Biochemist: Which surface of the target does this nanobody cover? The target is a bacterial transcriptional regulator, possibly just one domain of it.

Target sequence: MSITRNFKETINARVQREPEFAKALLDEAASLFLNGEPETARLILRDLVNATTGFEKLASETSLPSKSLHRMLSAKGNPTMNNLTAIFTVLRKQLNVNLEVHTVSSS

Starting nanobody: QLQLVESGGGLVQAGGSLRLSCTASGSQHFTGWFRQGPGKEREFVAVIGYVAGRQYYVDSVKGRFTISRDNAKNTLYLQMNSLKSEDTAVYYCAAPVLVDVSLLYWGKGTRVTVSS

The predicted pose of the binder on its target:
Amino acid sequence: MSITRNFKETINARVQREPEFAKALLDEAASLFLNGEPETARLILRDLVNATTGFEKLASETSLPSKSLHRMLSAKGNPTMNNLTAIFTVLRKQLNVNLEVHTVSSS
Amino acid sequence: QLQLVESGGGLVQAGGSLRLSCTASGSQHFTGWFRQGPGKEREFVAVIGYVAGRQYYVDSVKGRFTISRDNAKNTLYLQMNSLKSEDTAVYYCAAPVLVDVSLLYWGKGTRVTVSS
Repeated sequence: MSITRNFKETINARVQREPEFAKALLDEAASLFLNGEPETARLILRDLVNATTGFEKLASETSLPSKSLHRMLSAKGNPTMNNLTAIFTVLRKQLNVNLEVHTVSSS
Repeated sequence: QLQLVESGGGLVQAGGSLRLSCTASGSQHFTGWFRQGPGKEREFVAVIGYVAGRQYYVDSVKGRFTISRDNAKNTLYLQMNSLKSEDTAVYYCAAPVLVDVSLLYWGKGTRVTVSS
């Protein structure tokens, strides 16, 4: 039987100790955007920001207000493409990765 | 509510192989394996992305473990080769709660014991 529990603190610790898990989260967020599930993708990015840079550092790095970034990455957010790109750029640099895209067959 | 059921655990000699399965009651994104060794905290093992199928592993299992998924069966696999005593643990299948990905659904776990 599956048990839901709050892992927010645990996920933050795992991101800092387990960089491959953090990279997998970033990859998943990008994949969800590209495959038509942007709400889930924004929530993954929000949690990843909280676990890595935090919103104050993200605001400094992107030159965007922290409150605006919270709104952009909410369930009902609608960041511009430029703002989304800036957010991904900060996270890519934080995790020291580039993202690579390949097509796969549907199904 | 998503249900995850692990199977395939057992006793195996060091150097051996074992394949774990995790059957889900429905489709899920971003599924993976964690493990908890005796007296240790639960740690990440492997995860596979939903669409691209990209695989991520903790360094200690790279080259020995392979994660895969059969979407038609809603089943996640972990092929474990070249097993070491350090791999002894309860292995858990996990998937995120989609509205708050800081939360994970967990299975009951399946025990793997690697004897030297």

Structural biologist: Mostly a helical face, where the target's hydrophobic Phe21, Ala24 and Leu25 lie among the acidic Glu18, Glu20, Asp27 and Glu28. The binder also reaches the target helix bearing Ile44 and Asp47, and the N-terminal stretch around Phe7. Numbering is sequential along each chain, with no antibody scheme. The structures are predicted, and every judgment of binding is computed from them rather than measured.

Biochemist: In the first trial, does Y56M weaken or strengthen the binder's grip?

Structural biologist: It greatly weakens the predicted grip. Binder Tyr56 lies against target Lys23, Ala24 and Asp27 and hydrogen-bonds to Asp27. Methionine keeps the first two contacts but has no hydroxyl and loses Asp27. Farther away, binder Val101 and Ser102 let go of target Ile44 and Asp47.

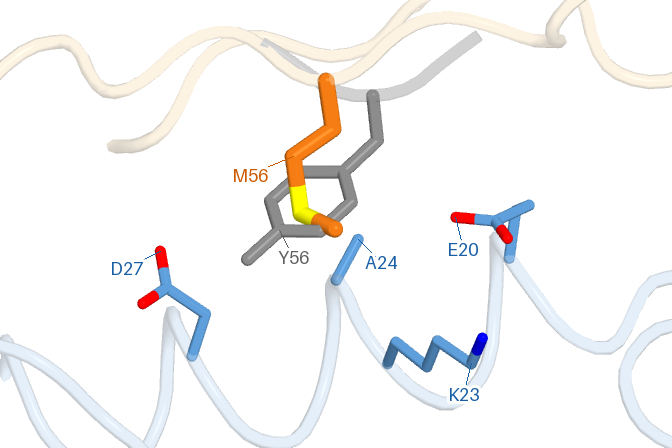
Y56M beside target Glu20, Lys23, Ala24 and Asp27, with the old side chain gray, the new one orange and target residues blue. Here and below, any dashes link polar atoms that lie close in one sampled model; the text counts only contacts that most of the models share.

Biochemist: Does F30H give better affinity than the incumbent, our best design so far?

Structural biologist: No, predicted affinity is poorer. Binder Phe30 covers target Phe21, Ala24, Leu25 and Glu28, while histidine retains only Glu28. Its more polar ring probably suits this hydrophobic patch less well.

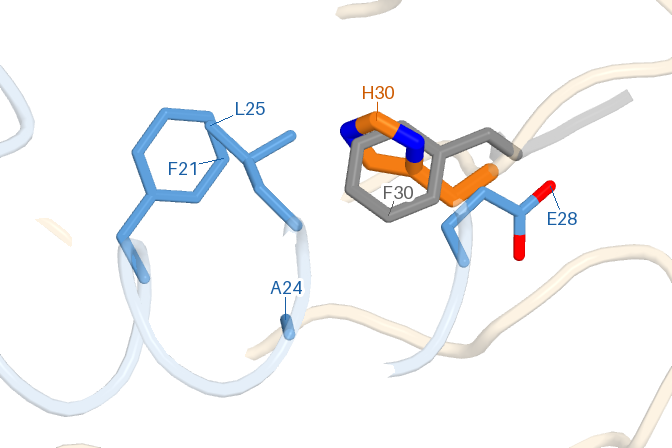
F30H with target Phe21, Ala24, Leu25 and Glu28.

Biochemist: Does H29F make a better or a worse binder?

Structural biologist: Neither; the predictions are comparable. Binder His29 only grazes target Glu37, and phenylalanine settles against target Leu32. That hydrophobic contact brings no evident advantage, so histidine stays.

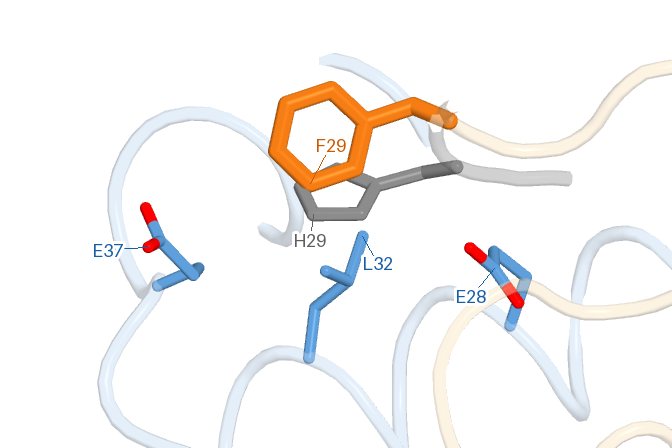
H29F with target Glu28, Leu32 and Glu37.

Biochemist: Could Y56K cost the binder some grip?

Structural biologist: Yes, the modelled grip loosens sharply. Lysine still rests on target Lys23 and Ala24, but tyrosine's packing and hydrogen bond with target Asp27 disappear. Although the charges are complementary, no salt bridge replaces them.

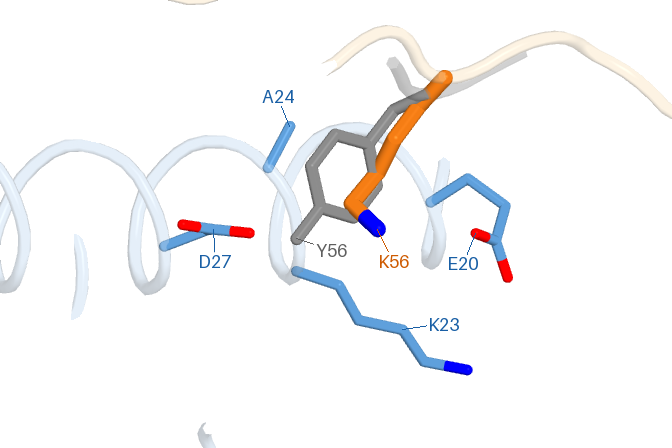
Y56K with target Glu20, Lys23, Ala24 and Asp27.

Biochemist: Does G49Y strengthen the hold or weaken it?

Structural biologist: It weakens the predicted hold severely. Binder Gly49 just brushes target Glu28, and with tyrosine there the complex cannot be placed reliably. There may be no room for a large ring, but no dependable contacts are available to confirm that.

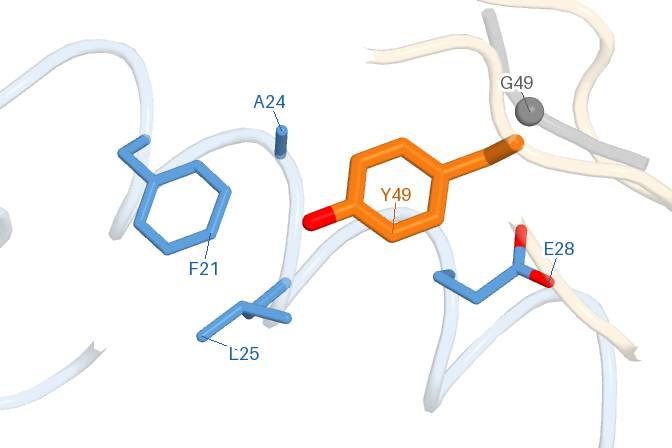
G49Y with target Phe21, Ala24, Leu25 and Glu28.

Biochemist: Does F30K improve on the incumbent's affinity?

Structural biologist: No, computed affinity falls. Lysine finds no stable partner in place of phenylalanine's contacts around target Phe21 and Leu25, and binder Ser102 loses its backbone hydrogen bond to target Asp47. Burying a charge on that hydrophobic patch is probably too costly.

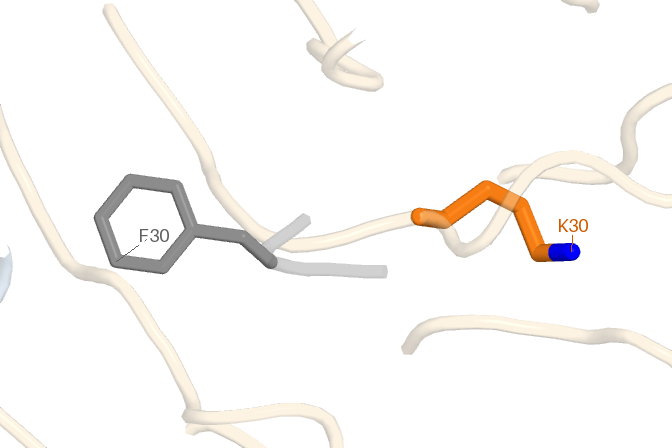
F30K, with the old binder laid onto the new pose and no target residue close enough to be drawn.

Biochemist: Is the binder better or worse with F30I?

Structural biologist: Neither; it is predicted to be comparable. Isoleucine keeps target Ala24, Leu25 and Glu28 but misses Phe21, which binder Val47 now touches. This suggests that hydrophobic bulk matters more here than aromaticity. The incumbent keeps Phe30.

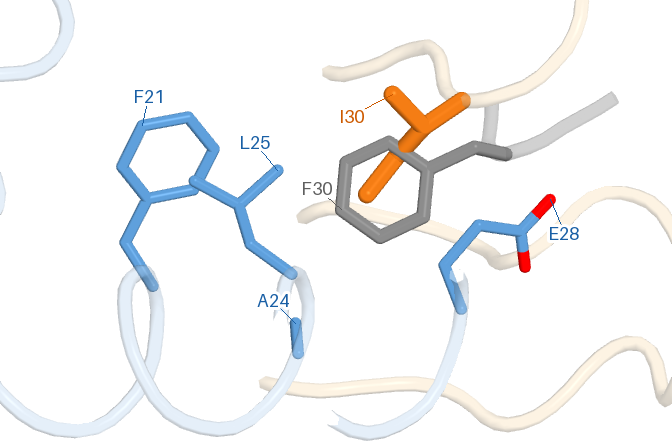
F30I with target Phe21, Ala24, Leu25 and Glu28.

Biochemist: Could H29M loosen the grip?

Structural biologist: No, the predicted grip stays as before. Methionine trades histidine's glancing contact with target Glu37 for packing against target Thr40, while binder Phe30 loses target Ala24. The mutation is not kept.

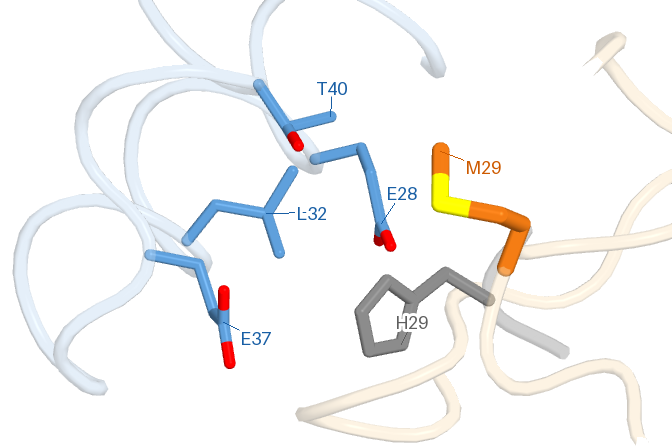
H29M with target Glu28, Leu32, Glu37 and Thr40.

Biochemist: Does F30G weaken or strengthen binding?

Structural biologist: It weakens predicted binding. Glycine has no side chain to cover target Phe21, Ala24, Leu25 and Glu28, and makes no lasting contact. Binder Trp106 picks up target Arg5, apparently too little to compensate.

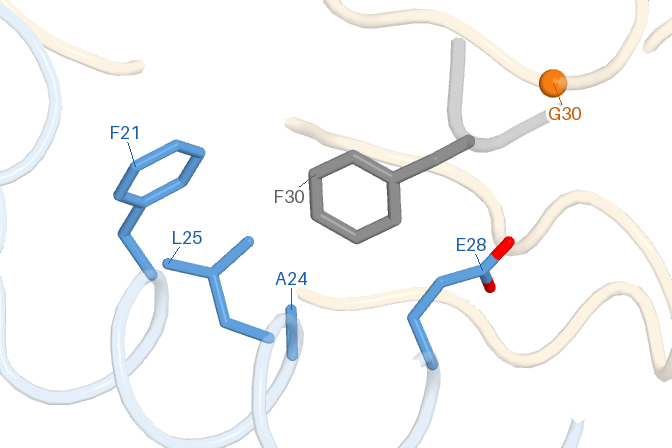
F30G with target Phe21, Ala24, Leu25 and Glu28.

Biochemist: Does D100T give better affinity than the incumbent has?

Structural biologist: No, expected affinity is about equal. Binder Asp100, in the CDR3 loop, sits near the like charge of target Asp47. Threonine removes that pairing and makes a backbone hydrogen bond to target Arg46, while binder Ser102 gains a hydrogen bond to Asp47. These changes look favorable, so the contacts don't explain the tie. The mutation is not carried forward.

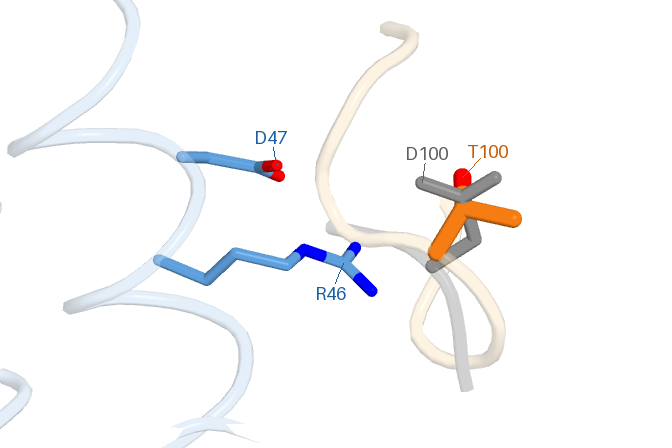
D100T with target Arg46 and Asp47.

Biochemist: Does V51L turn this into a better or a worse binder?

Structural biologist: Neither, according to the prediction. Valine and leucine both lean on target Asn35, so the extra carbon finds no new partner. The binder retains Val51.

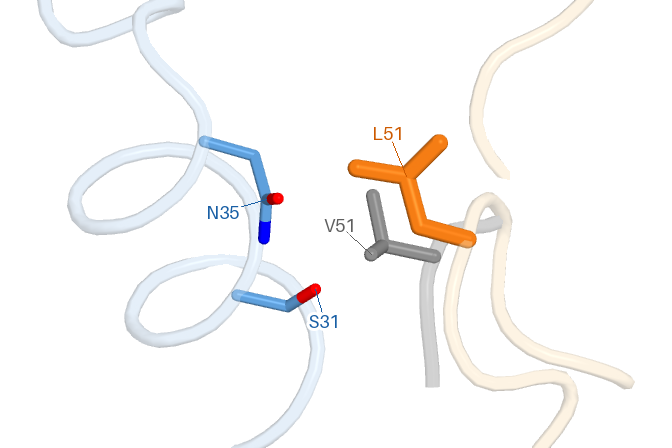
V51L with target Ser31 and Asn35.

Biochemist: Could V97E cost any grip?

Structural biologist: No, the computed grip is essentially unchanged. Neither valine nor glutamate touches the target consistently here, which may be why the charge is tolerated. The starting design remains the incumbent.

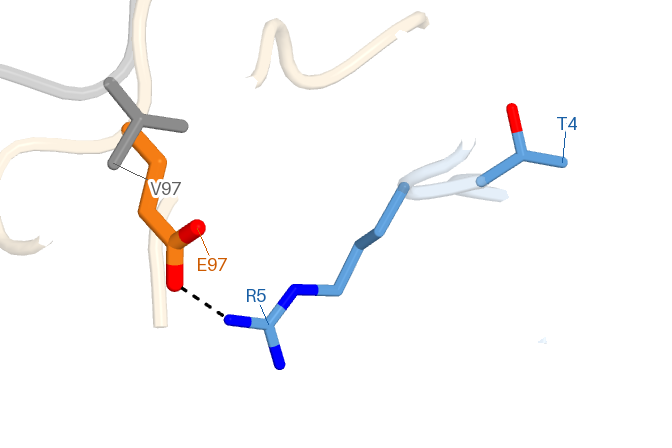
V97E with target Thr4 and Arg5.

Biochemist: Does L104F weaken or strengthen the grip?

Structural biologist: It strengthens the predicted grip, and this design becomes the incumbent. Binder Leu104, in CDR3, rests on target Phe7, whereas phenylalanine reaches target Ile11 and Phe21. The larger ring plausibly bridges hydrophobic groups from the N-terminal stretch and the main helical face. Binder Tyr105 also gains a contact with target Ile3.

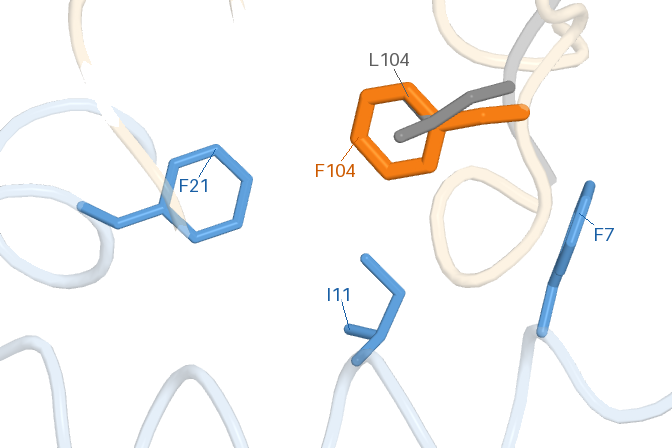
L104F with target Phe7, Ile11 and Phe21.

Biochemist: Does Y56R offer better affinity than this new incumbent?

Structural biologist: No, predicted affinity is far poorer. Arginine keeps target Lys23 and Ala24 and even forms salt bridges with Glu20 and Asp27. However, tyrosine's packing on Asp27 goes, as do the contacts of binder Tyr50 with target Leu32 and binder Val101 with target Asp47. I infer that charge pairing cannot replace the fit of the ring and its hydroxyl.

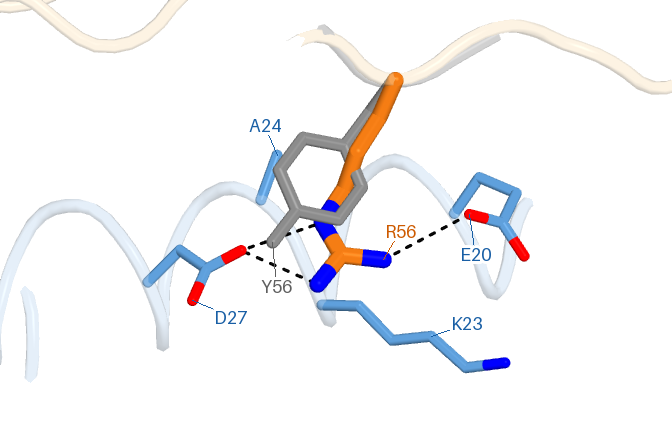
Y56R with target Glu20, Lys23, Ala24 and Asp27.

Biochemist: Does S102N make the binder better or worse?

Structural biologist: Better in the prediction, so it joins L104F in the incumbent. Binder Ser102 rests on target Lys8. Asparagine instead makes a backbone-to-backbone hydrogen bond with target Ile11, and both packs against target Asp47 and forms a backbone hydrogen bond to it.

The pose shifts too. Binder Arg42 exchanges its hydrogen bond to target Arg14 for a salt bridge with target Glu9, binder Phe34 and Glu41 gain target Val15 and Arg14, and binder Glu43 escapes the like charge of target Glu18. The benefit may therefore be spread across the interface.

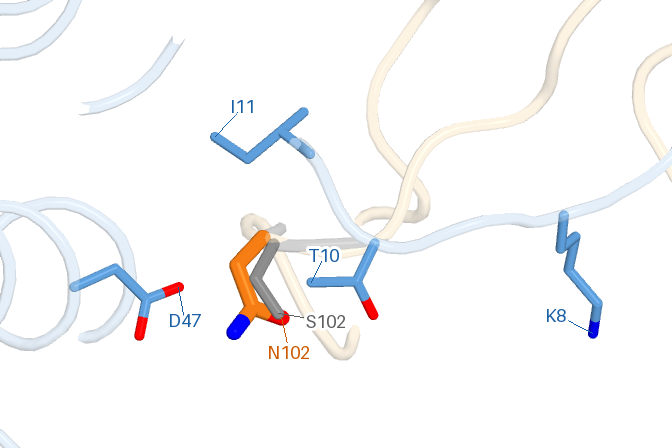
S102N with target Lys8, Thr10, Ile11 and Asp47.

Biochemist: Could Y56N cost the binder some of its hold?

Structural biologist: Yes, the modelled hold loosens greatly. Of tyrosine's target partners, asparagine keeps only Ala24, losing Lys23 and Asp27. It can donate hydrogen bonds, but is probably too short to reproduce this one. Binder Glu41 and Glu43 also lose their contacts with target Arg14.

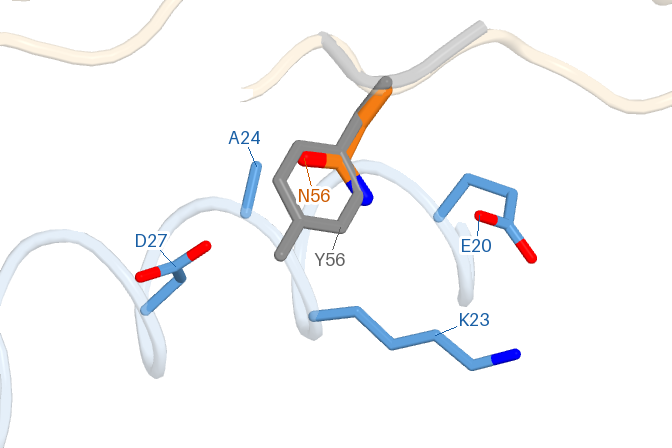
Y56N with target Glu20, Lys23, Ala24 and Asp27.

Biochemist: With Asn102 in the binder, does the reversal F104L strengthen or weaken binding?

Structural biologist: It weakens predicted binding by a wide margin. In the incumbent, binder Phe104 touches target Ile11 and pairs its backbone with that of target Glu9. Leucine merely skims target Thr4. The pose shifts, binder Arg42 loses its salt bridge with target Glu9, and binder Glu43 again approaches target Glu18. The ring seems to support the arrangement seen after S102N, which illustrates how a side chain can influence backbone pairing.

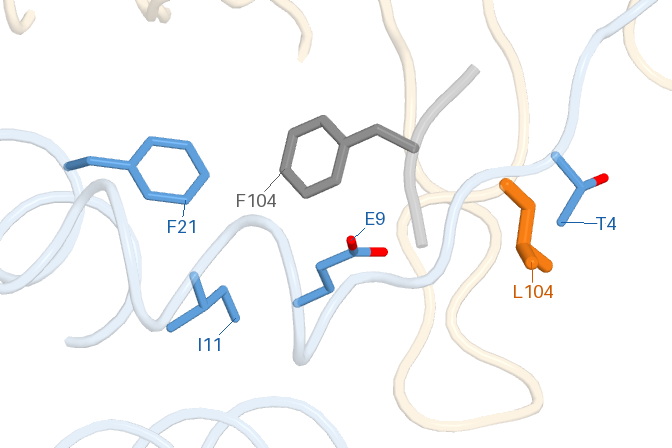
F104L with target Thr4, Glu9, Ile11 and Phe21.

Biochemist: Does R54Y surpass the incumbent in affinity?

Structural biologist: No, computed affinity is much poorer. Binder Arg54 packs against target Asp27 and forms a salt bridge with it. Tyrosine touches target Ala24, Asp27 and Glu28 and hydrogen-bonds to Glu28, but carries no charge. On this acidic stretch, the salt bridge appears to be worth more than broader contact.

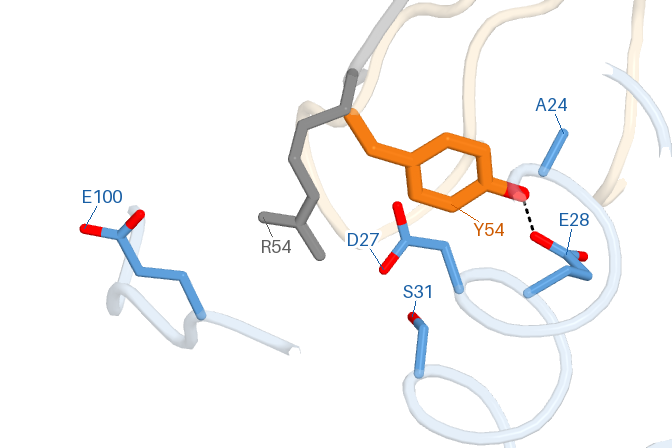
R54Y with target Ala24, Asp27, Glu28 and Ser31.

Biochemist: Is the binder better or worse with D100E?

Structural biologist: It is predicted to be better, and the mutation is kept. Binder Asp100 lies close to the negative charge of target Asp47, while glutamate only brushes target Arg46 and Asp47. Binder Leu98 gains packing on target Leu43 and Ile44 and a backbone hydrogen bond to Arg46, although binder Val101 and Lys62 give up some packing. The longer side chain may ease repulsion and let the loop settle differently. Charge relief alone is a doubtful explanation, since D100T makes no difference, albeit in the starting design.

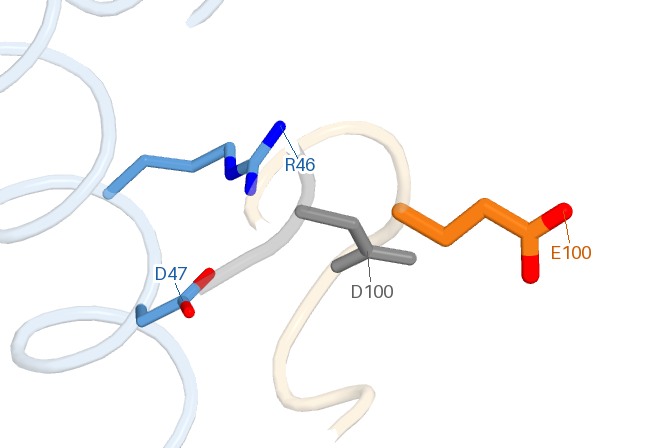
D100E with target Arg46 and Asp47.

Biochemist: Which design is best overall?

Structural biologist: The one carrying D100E, S102N and L104F. Its predicted binding is far better than the start's, and its interface is modelled with confidence, though whether it really binds is unknown.

Final sequence: QLQLVESGGGLVQAGGSLRLSCTASGSQHFTGWFRQGPGKEREFVAVIGYVAGRQYYVDSVKGRFTISRDNAKNTLYLQMNSLKSEDTAVYYCAAPVLVEVNLFYWGKGTRVTVSS

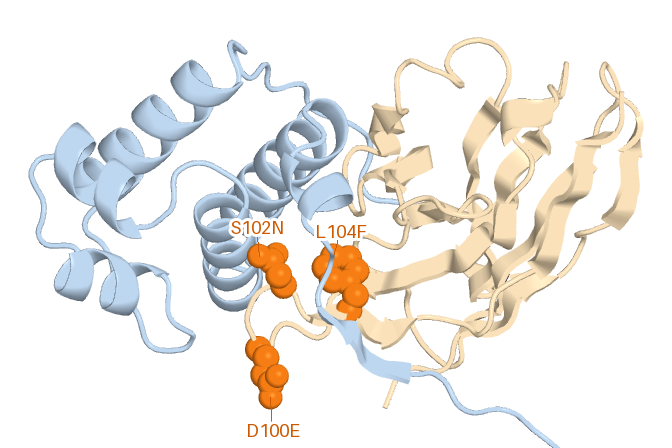
The whole final complex, with the target pale blue, the binder pale orange and the side chains that differ from the start as orange spheres.

Biochemist: What does this target want from a binder?

Structural biologist: On the helical face, the predictions favor binder Tyr56 and Arg54 engaging target Asp27, and a bulky hydrophobic residue, phenylalanine or isoleucine, at binder position 30 over target Ala24 and Leu25. In the binder's CDR3, they favor Phe104 against target Ile11 and Phe21, Asn102 linking target Ile11 and Asp47, and glutamate over aspartate at position 100. In that arrangement, binder Asn102, Phe104 and Trp106 pair their backbones with target Ile11, Glu9 and Phe7, like neighboring strands in a sheet.

The mutations tried at binder positions 29, 51 and 97 make little predicted difference. The predictions disfavor histidine, lysine or glycine at 30, tyrosine at 49 or 54, leucine at 104, and every tested replacement of Tyr56, even those whose positive charge seems to suit this acidic surface.